# Tuning a nanobody against a bacterial disulfide reductase

The target, a bacterial disulfide reductase or one domain of it: MTRPVRILYCHCAYARVVPEKVKEEVLQKLSESGVAFDAVADLCEMSARRDPALQRIAEAGAVKIAACYPRAVRWLFSAGQAPLQEGVEVLNMRVESADSVVNSLLGEGSPQEVKS

The starting binder, a nanobody of 121 residues: QVQLVETGGGLVQPGGSLRLSCAASGFTFSESDMGWARQVPGKGLEWVSYIAPDGGALYQDSVKGRFTISRDNAKSTVYLQMNSLKPEDTAVYYCATPQGYSDGYYGELSWGQGTQVTVSS

This is the structural model for those sequences.
Amino acid sequence: MTRPVRILYCHCAYARVVPEKVKEEVLQKLSESGVAFDAVADLCEMSARRDPALQRIAEAGAVKIAACYPRAVRWLFSAGQAPLQEGVEVLNMRVESADSVVNSLLGEGSPQEVKS
Amino acid sequence: QVQLVETGGGLVQPGGSLRLSCAASGFTFSESDMGWARQVPGKGLEWVSYIAPDGGALYQDSVKGRFTISRDNAKSTVYLQMNSLKPEDTAVYYCATPQGYSDGYYGELSWGQGTQVTVSS
Repeated sequence: MTRPVRILYCHCAYARVVPEKVKEEVLQKLSESGVAFDAVADLCEMSARRDPALQRIAEAGAVKIAACYPRAVRWLFSAGQAPLQEGVEVLNMRVESADSVVNSLLGEGSPQEVKS
Repeated sequence: QVQLVETGGGLVQPGGSLRLSCAASGFTFSESDMGWARQVPGKGLEWVSYIAPDGGALYQDSVKGRFTISRDNAKSTVYLQMNSLKPEDTAVYYCATPQGYSDGYYGELSWGQGTQVTVSS
């Protein structure tokens, strides 16, 4: 498979700074899209425990992350000793609509079945 | 250049409260992310709290509801109000801010020298 973009969804289960309806709608739409993505319960908790998965996510390269504060997400990865690369895009579910977030996650990185 | 000085630590009984302060200088405080981390005896450094320039805050689950981070941009100071303290909160507490932050990228955090908090009966 030659997909260049990886999608990460953070549910923010413990931080609770993302509107409930927005994050649930984003998750639902991603699940219905047929596009592969990864989900985590809470990046804040992962950073606090220095979860090794942070390094695996950071090493994936050009990942798109749906989460809370973009600057806070970069901070959490750095505090977890797994700084994010420059090409990483963080989408702010606190202030964007679910449609806006999903459209950005699925933009140029969306699977194009007609190419097959 | 970047200086972060933590104060306000001390010895307190379980259930007590402390307020930590971090005086910052050498950078544009009002535009910077700030946070707190702690070094628990026998464990590594762990993140505690984060505050954005506009005041938006995050907490790790073990302190949520008990700790409150705040900032006073006019005084270039970040605070951590710690209530309902438990023996598990015993640690050296450090203030932090991004090092080399430019164009939305940063790799490492700058840390202060720390202040000891001891919760013991």

Residues are numbered sequentially along each chain, without an antibody numbering scheme. All structures and changes in binding described here came from computation, not from measurement.

The target site included two helical stretches, one with Cys44, Glu45, Ser47 and Ala48, the other with Arg71, Ala72, Arg74, Trp75, Leu76, Ser78 and Ala79. Loops supplied Tyr14, Val17, Tyr69, Pro83 and Glu86, among others. The starting nanobody had no reliable modelled position on the target. Each step altered the incumbent, the best design up to that point, and was judged against it.

## Step 1: S32Q

With S32Q in CDR1, the nanobody was predicted to bind better. It now settled into a credible pose, with Gln32 just grazing the target's Arg71. Glutamine's longer polar side chain can reach farther than serine's, but so faint a contact hardly explained the gain. This design became the incumbent.

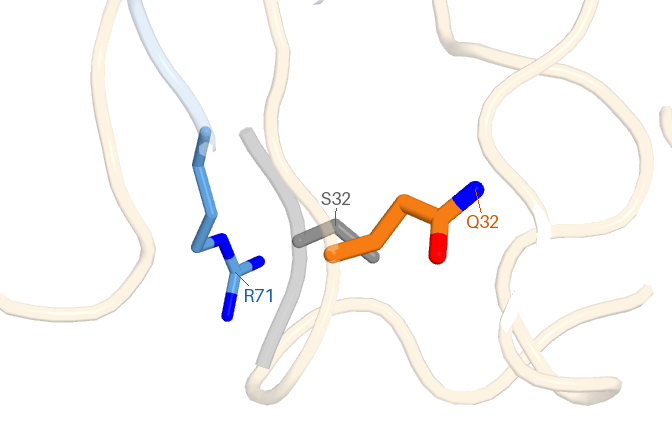
S32Q near Arg71, with the old side chain gray, the new one orange and target residues blue. Here and below, any dashes link polar atoms that lie close in one sampled model; the description keeps to bonds found in a majority of the models.

## Step 2: E108W

E108W in CDR3 gave a poorer predicted binder. Glu108 had only brushed the target's Ser78 and Pro83, and with tryptophan there the complex had no dependable pose. A bulky indole may have fitted this edge less easily than a flexible, water-loving glutamate. Glu108 stayed.

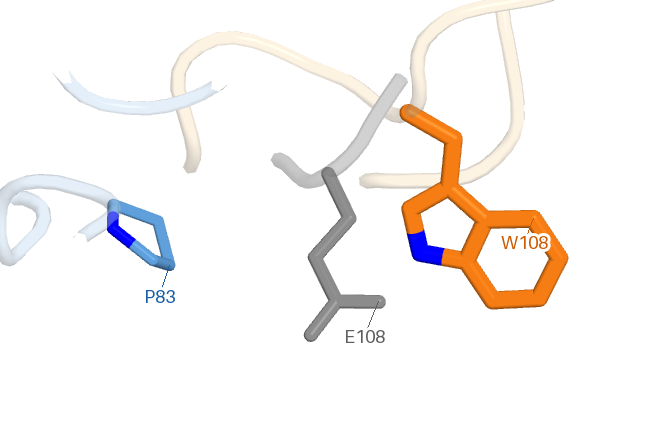
E108W with the target's Pro83.

## Step 3: A52G

A52G in CDR2 left predicted binding about the same. Neither residue held a steady contact with the target. Elsewhere, the binder's Leu58 gained packing on Cys44 and its Tyr106 a hydrogen bond to the backbone of Trp75, but these brought no net benefit. The incumbent was unchanged.

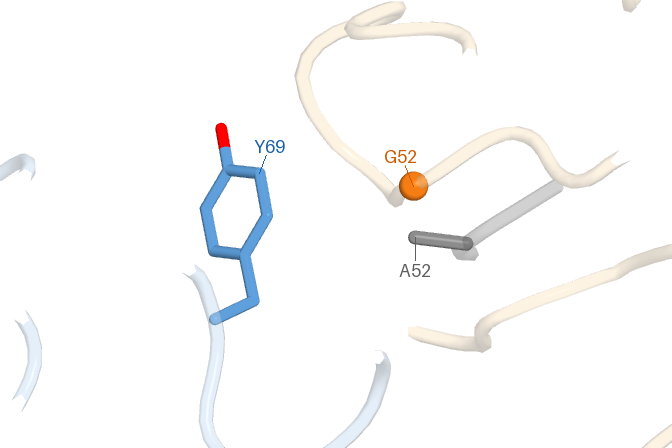
A52G with the target's Tyr69.

## Step 4: G35N

The modelled interface deteriorated sharply with G35N, at the end of CDR1. Gly35 had lightly touched the target's Trp75, whereas the asparagine variant could not be placed reliably. Glycine probably left room for the large indole ring, room that a polar amide would have crowded. The replacement was dropped.

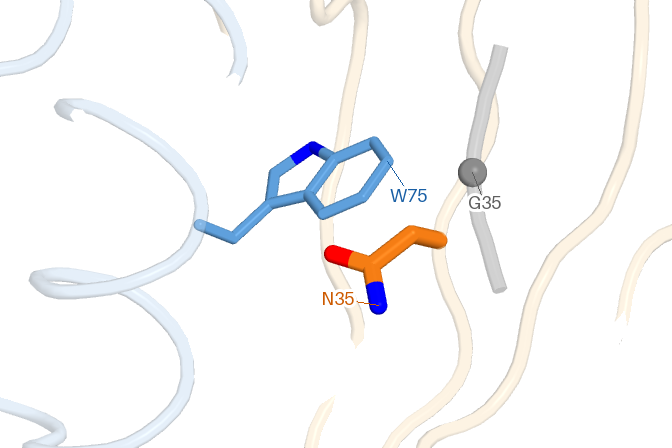
G35N with the target's Trp75.

## Step 5: Y50F/Y105V/Y106L/G107F

Y50F/Y105V/Y106L/G107F, spanning CDR2 and CDR3, was predicted to bind far worse. In the incumbent, Tyr50 lay against the target's Ala72 and Trp75, Tyr105 against Glu86, and Tyr106 against Arg71, Arg74 and Trp75. The backbone of Gly107 formed a hydrogen bond with Ser78.

The variant had no convincing pose. It lacked a hydroxyl at 50 and aromatic rings at 105 and 106, and it added bulk at 107. Any of these could have mattered, and none was kept.

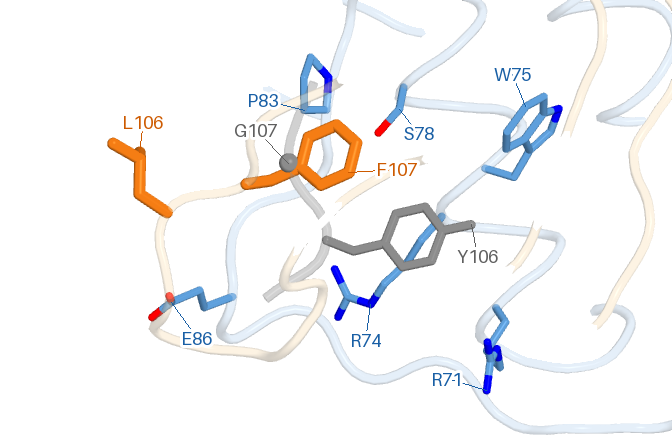
Y106L and G107F laid onto the earlier design's pose, with the target's Arg71, Arg74, Trp75, Ser78, Pro83 and Glu86.

## Step 6: A52G/A57T/S102G/G104D

The modelled interaction held roughly level with A52G/A57T/S102G/G104D. CDR2 positions 52 and 57 had no lasting target contact before or after. In CDR3, where 102 and 104 had also been free, Gly102 now hydrogen-bonded through its backbone to the target's Arg71, and Asp104 grazed the same residue.

The binder's Leu58 gained packing on Cys44, but its Tyr101 lost both its hydrogen bond and its packing with Arg71. Gains and losses apparently cancelled, and the incumbent stood.

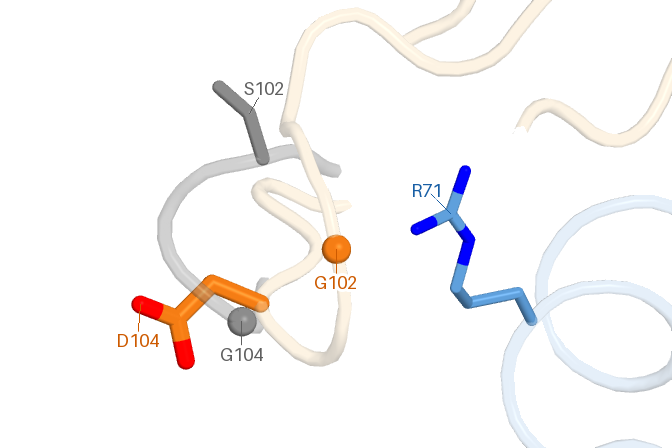
G104D and S102G with the target's Arg71, the old binder laid onto the new pose.

## Step 7: G107A

G107A in CDR3 made the modelled interaction weaker. Gly107 had hydrogen-bonded through its backbone to the target's Ser78, and the alanine variant lacked a trustworthy pose. Alanine has the same backbone groups, so the likelier problem was that its methyl took up space or restricted the loop's shape. Glycine was retained.

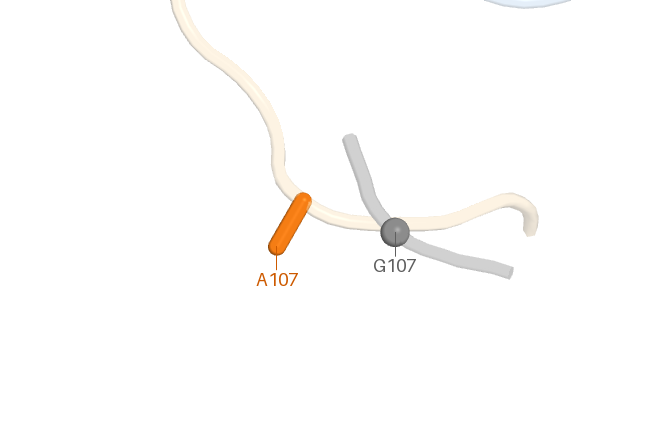
G107A, with no target residue close enough to be drawn.

## Step 8: P53Q/G56D/A57M/S102G

P53Q/G56D/A57M/S102G, in CDR2 and CDR3, produced a better predicted binder. Pro53 had packed on the target's Arg71, which Gln53 only skimmed. Asp56 packed against the target's Tyr69, where glycine had made no steady contact. Positions 57 and 102 remained without one.

Backbone hydrogen bonds from the binder's Glu31 to Arg71 and from its Asp61 to Glu45 disappeared. The Tyr69 contact or the release of proline's backbone constraint may have outweighed these losses, but no single replacement could be credited. All four entered the incumbent.

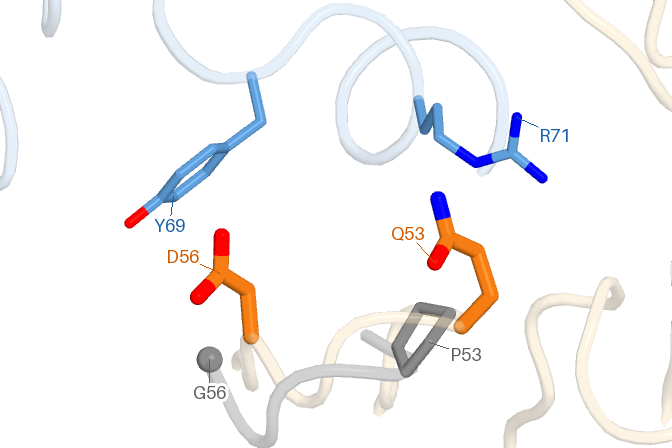
P53Q and G56D with the target's Tyr69 and Arg71.

## Step 9: P98L

With P98L in CDR3, the design was predicted to bind much worse. Pro98 had no steady target contact, so contacts did not explain why the leucine variant lost a reliable pose. Proline's rigid ring may have braced the base of the loop. It remained in place.

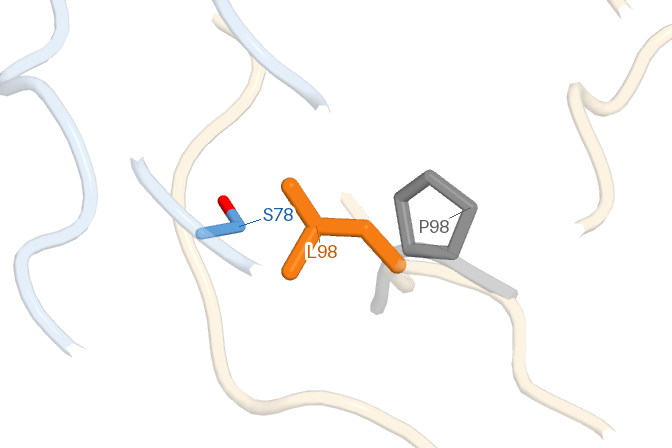
P98L laid onto the earlier design's pose, with the target's Ser78.

## Step 10: Q32S/D56G/M57T/G102S

The modelled interface deteriorated with Q32S/D56G/M57T/G102S, which returned three positions to their starting residues. Asp56's packing on the target's Tyr69 dwindled to a light touch from glycine, and Thr57 newly brushed that ring. Positions 32 and 102 had no steady contact in either design.

The binder's Leu58, Asp61 and Pro98 gained packing on Tyr69, Tyr14 and Trp75, respectively. However, its Trp47 lost packing on Ala48, and its Tyr50 on Trp75. Those aromatic contacts may have been worth more than the new ones. The set was discarded.

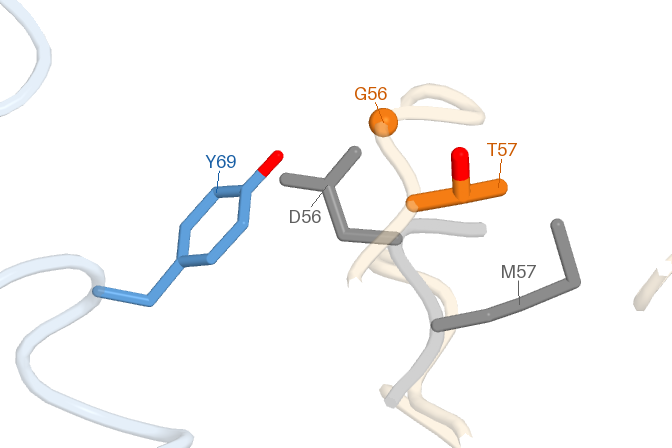
D56G and M57T with the target's Tyr69.

## Step 11: G107A

Tried on the newer incumbent, G107A gave a far poorer predicted binder. Gly107 had still been making its backbone hydrogen bond to the target's Ser78, and alanine again left the pose unresolved. The same direction in two backgrounds suggested that even a methyl was too much here. Gly107 stayed.

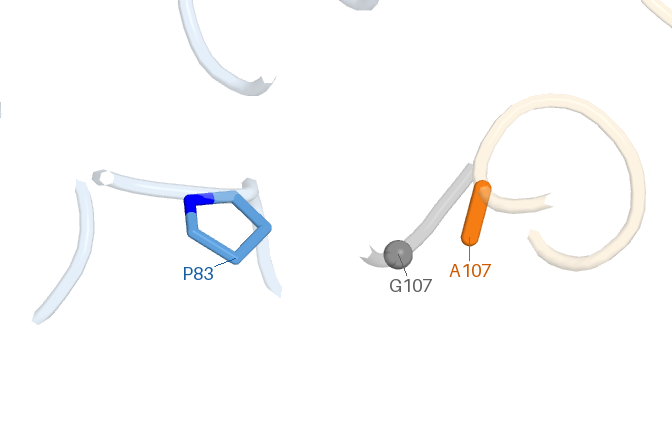
G107A with the target's Pro83.

## Step 12: E31D/A96F

The modelled interaction became much weaker with E31D/A96F. Glu31 in CDR1 had made only marginal contact with the target's Arg71, while Ala96 at the start of CDR3 had packed on Trp75. The variant had no credible pose. Phenylalanine crowding Trp75 seemed a likelier cause than the shorter acid, although the two were not separated. Neither was carried forward.

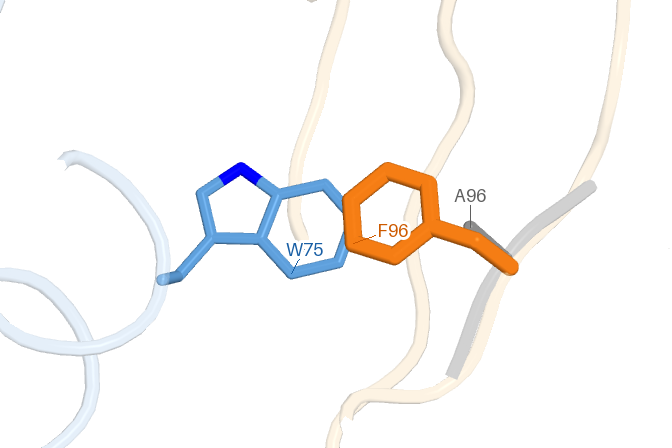
A96F laid onto the earlier design's pose, with the target's Trp75.

## Step 13: Y50V

Y50V in CDR2 was predicted to bind far worse. Tyr50 had rested against the target's Ala72 and Trp75, and valine left no dependable pose. A short, branched side chain probably could not replace the ring's broad surface or its hydroxyl. Tyrosine was kept, and since phenylalanine had appeared only within step 5's set, the hydroxyl's own value stayed unknown.

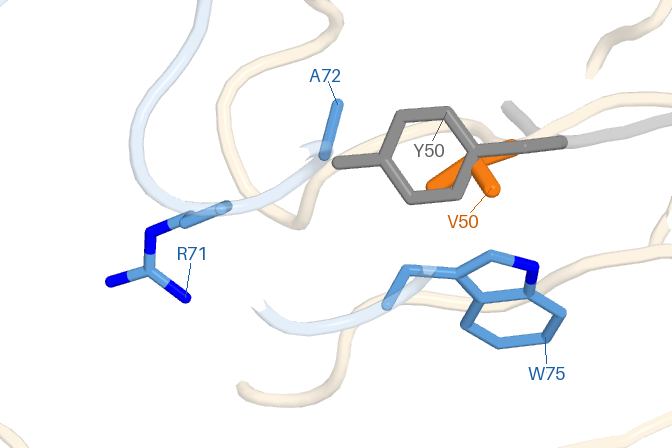
Y50V with the target's Arg71, Ala72 and Trp75.

## Step 14: A52G

The modelled interface improved when A52G was tried on this incumbent. Position 52 still had no steady target contact, but the neighbouring Gln53 gained a hydrogen bond to the target's Arg71, and the binder's Leu58 packed on Val17.

Glycine may have let CDR2 adjust. That would fit its neutral result in step 3, when position 53 was a proline, with no side chain amide to offer. Gly52 joined the incumbent.

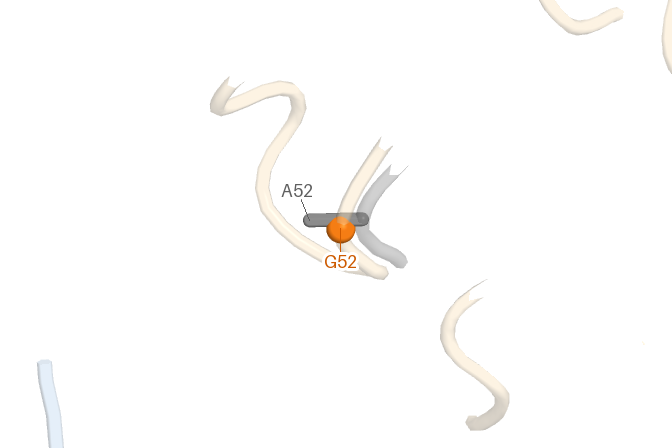
A52G, with no target residue near enough to be drawn.

## Step 15: D54E/D103S

With D54E/D103S, the modelled interaction got stronger. Position 54 in CDR2 had no steady contact as either acid. In CDR3, Asp103 had formed a salt bridge with the target's Arg71, whereas Ser103 merely grazed Glu86.

The contacts did not readily explain a gain that came with losing a salt bridge. Removing a negative charge near Glu86 may have helped, but neither replacement was tested alone. Both were carried forward.

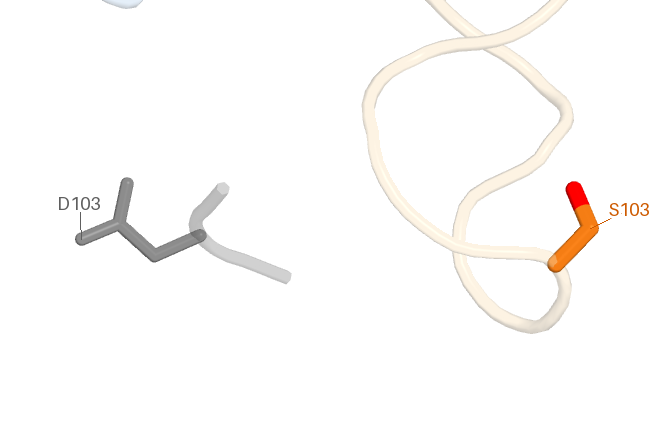
D103S, the old binder laid onto the new pose, with no target residue close enough to be drawn.

## Step 16: Y105H

Y105H in CDR3 made little difference to predicted binding. Like tyrosine, histidine packed on the target's Glu86, and it added a hydrogen bond to that residue. A bond to a presumably exposed glutamate competes with water and may have been worth little. The incumbent kept Tyr105.

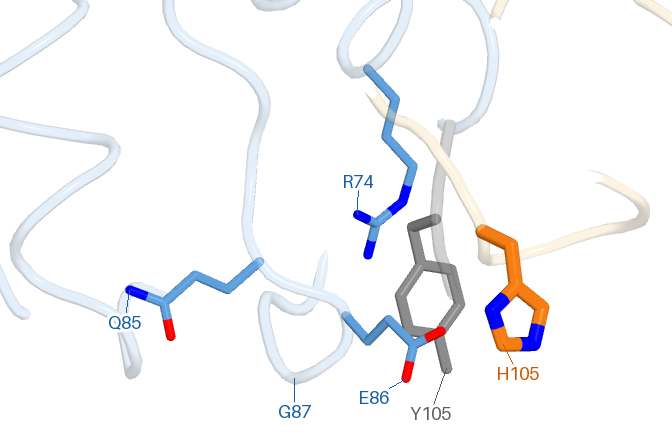
Y105H with the target's Arg74, Gln85, Glu86 and Gly87.

## Step 17: D56N

D56N in CDR2 gave an about equally good predicted binder. Asparagine packed on the target's Tyr69 as aspartate had, suggesting that shape mattered more than charge. The binder's Trp47 lost its hydrogen bond to the Cys44 backbone and its packing on the target's Ser47, at no clear cost. Asp56 stayed.

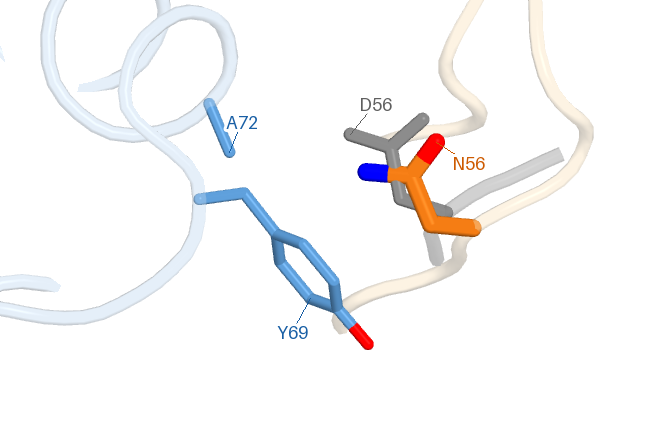
D56N with the target's Tyr69 and Ala72.

## The final design

The best design was that of step 15, carrying S32Q/A52G/P53Q/D54E/G56D/A57M/S102G/D103S. It was predicted to bind far better than the start, with a confidently modelled interface.

Its sequence: QVQLVETGGGLVQPGGSLRLSCAASGFTFSEQDMGWARQVPGKGLEWVSYIGQEGDMLYQDSVKGRFTISRDNAKSTVYLQMNSLKPEDTAVYYCATPQGYGSGYYGELSWGQGTQVTVSS

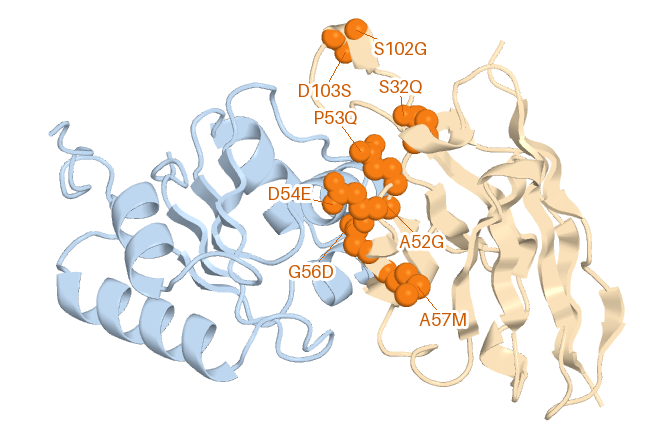
The whole final complex, with the target pale blue, the binder pale orange and side chains that differ from the start as orange spheres.

## What this target wants from a binder

The predictions favor a close fit around the target's Trp75, supplied by the binder's Tyr50, Ala96, Tyr106 and Leu109. Tyr50 also hydrogen-bonded to the Ala72 backbone, and Tyr106 lay against Arg71 and Arg74. Arg71 took polar partners as well, with a salt bridge from Asp33 and a hydrogen bond from Gln53, the latter apparently helped by Gly52.

Toward the other helix, the binder's framework Trp47 covered the target's Cys44, Ser47, Ala48, Leu76 and Ala79, while Leu58 met Val17, Cys44, Tyr69, Ala72 and Leu76. Large hydrophobic side chains appeared to suit both positions, though neither was varied. The edges were more tolerant, accepting aspartate or asparagine at 56 against Tyr69, and tyrosine or histidine at 105 against Glu86.

The predictions favor keeping glycine at 35 and 107, tyrosine at 50, proline at 98 and, less certainly, a small residue at 96. They argue against tryptophan at 108, against crowding Trp75 and against assuming that an extra hydrogen bond or a salt bridge will strengthen the modelled interaction.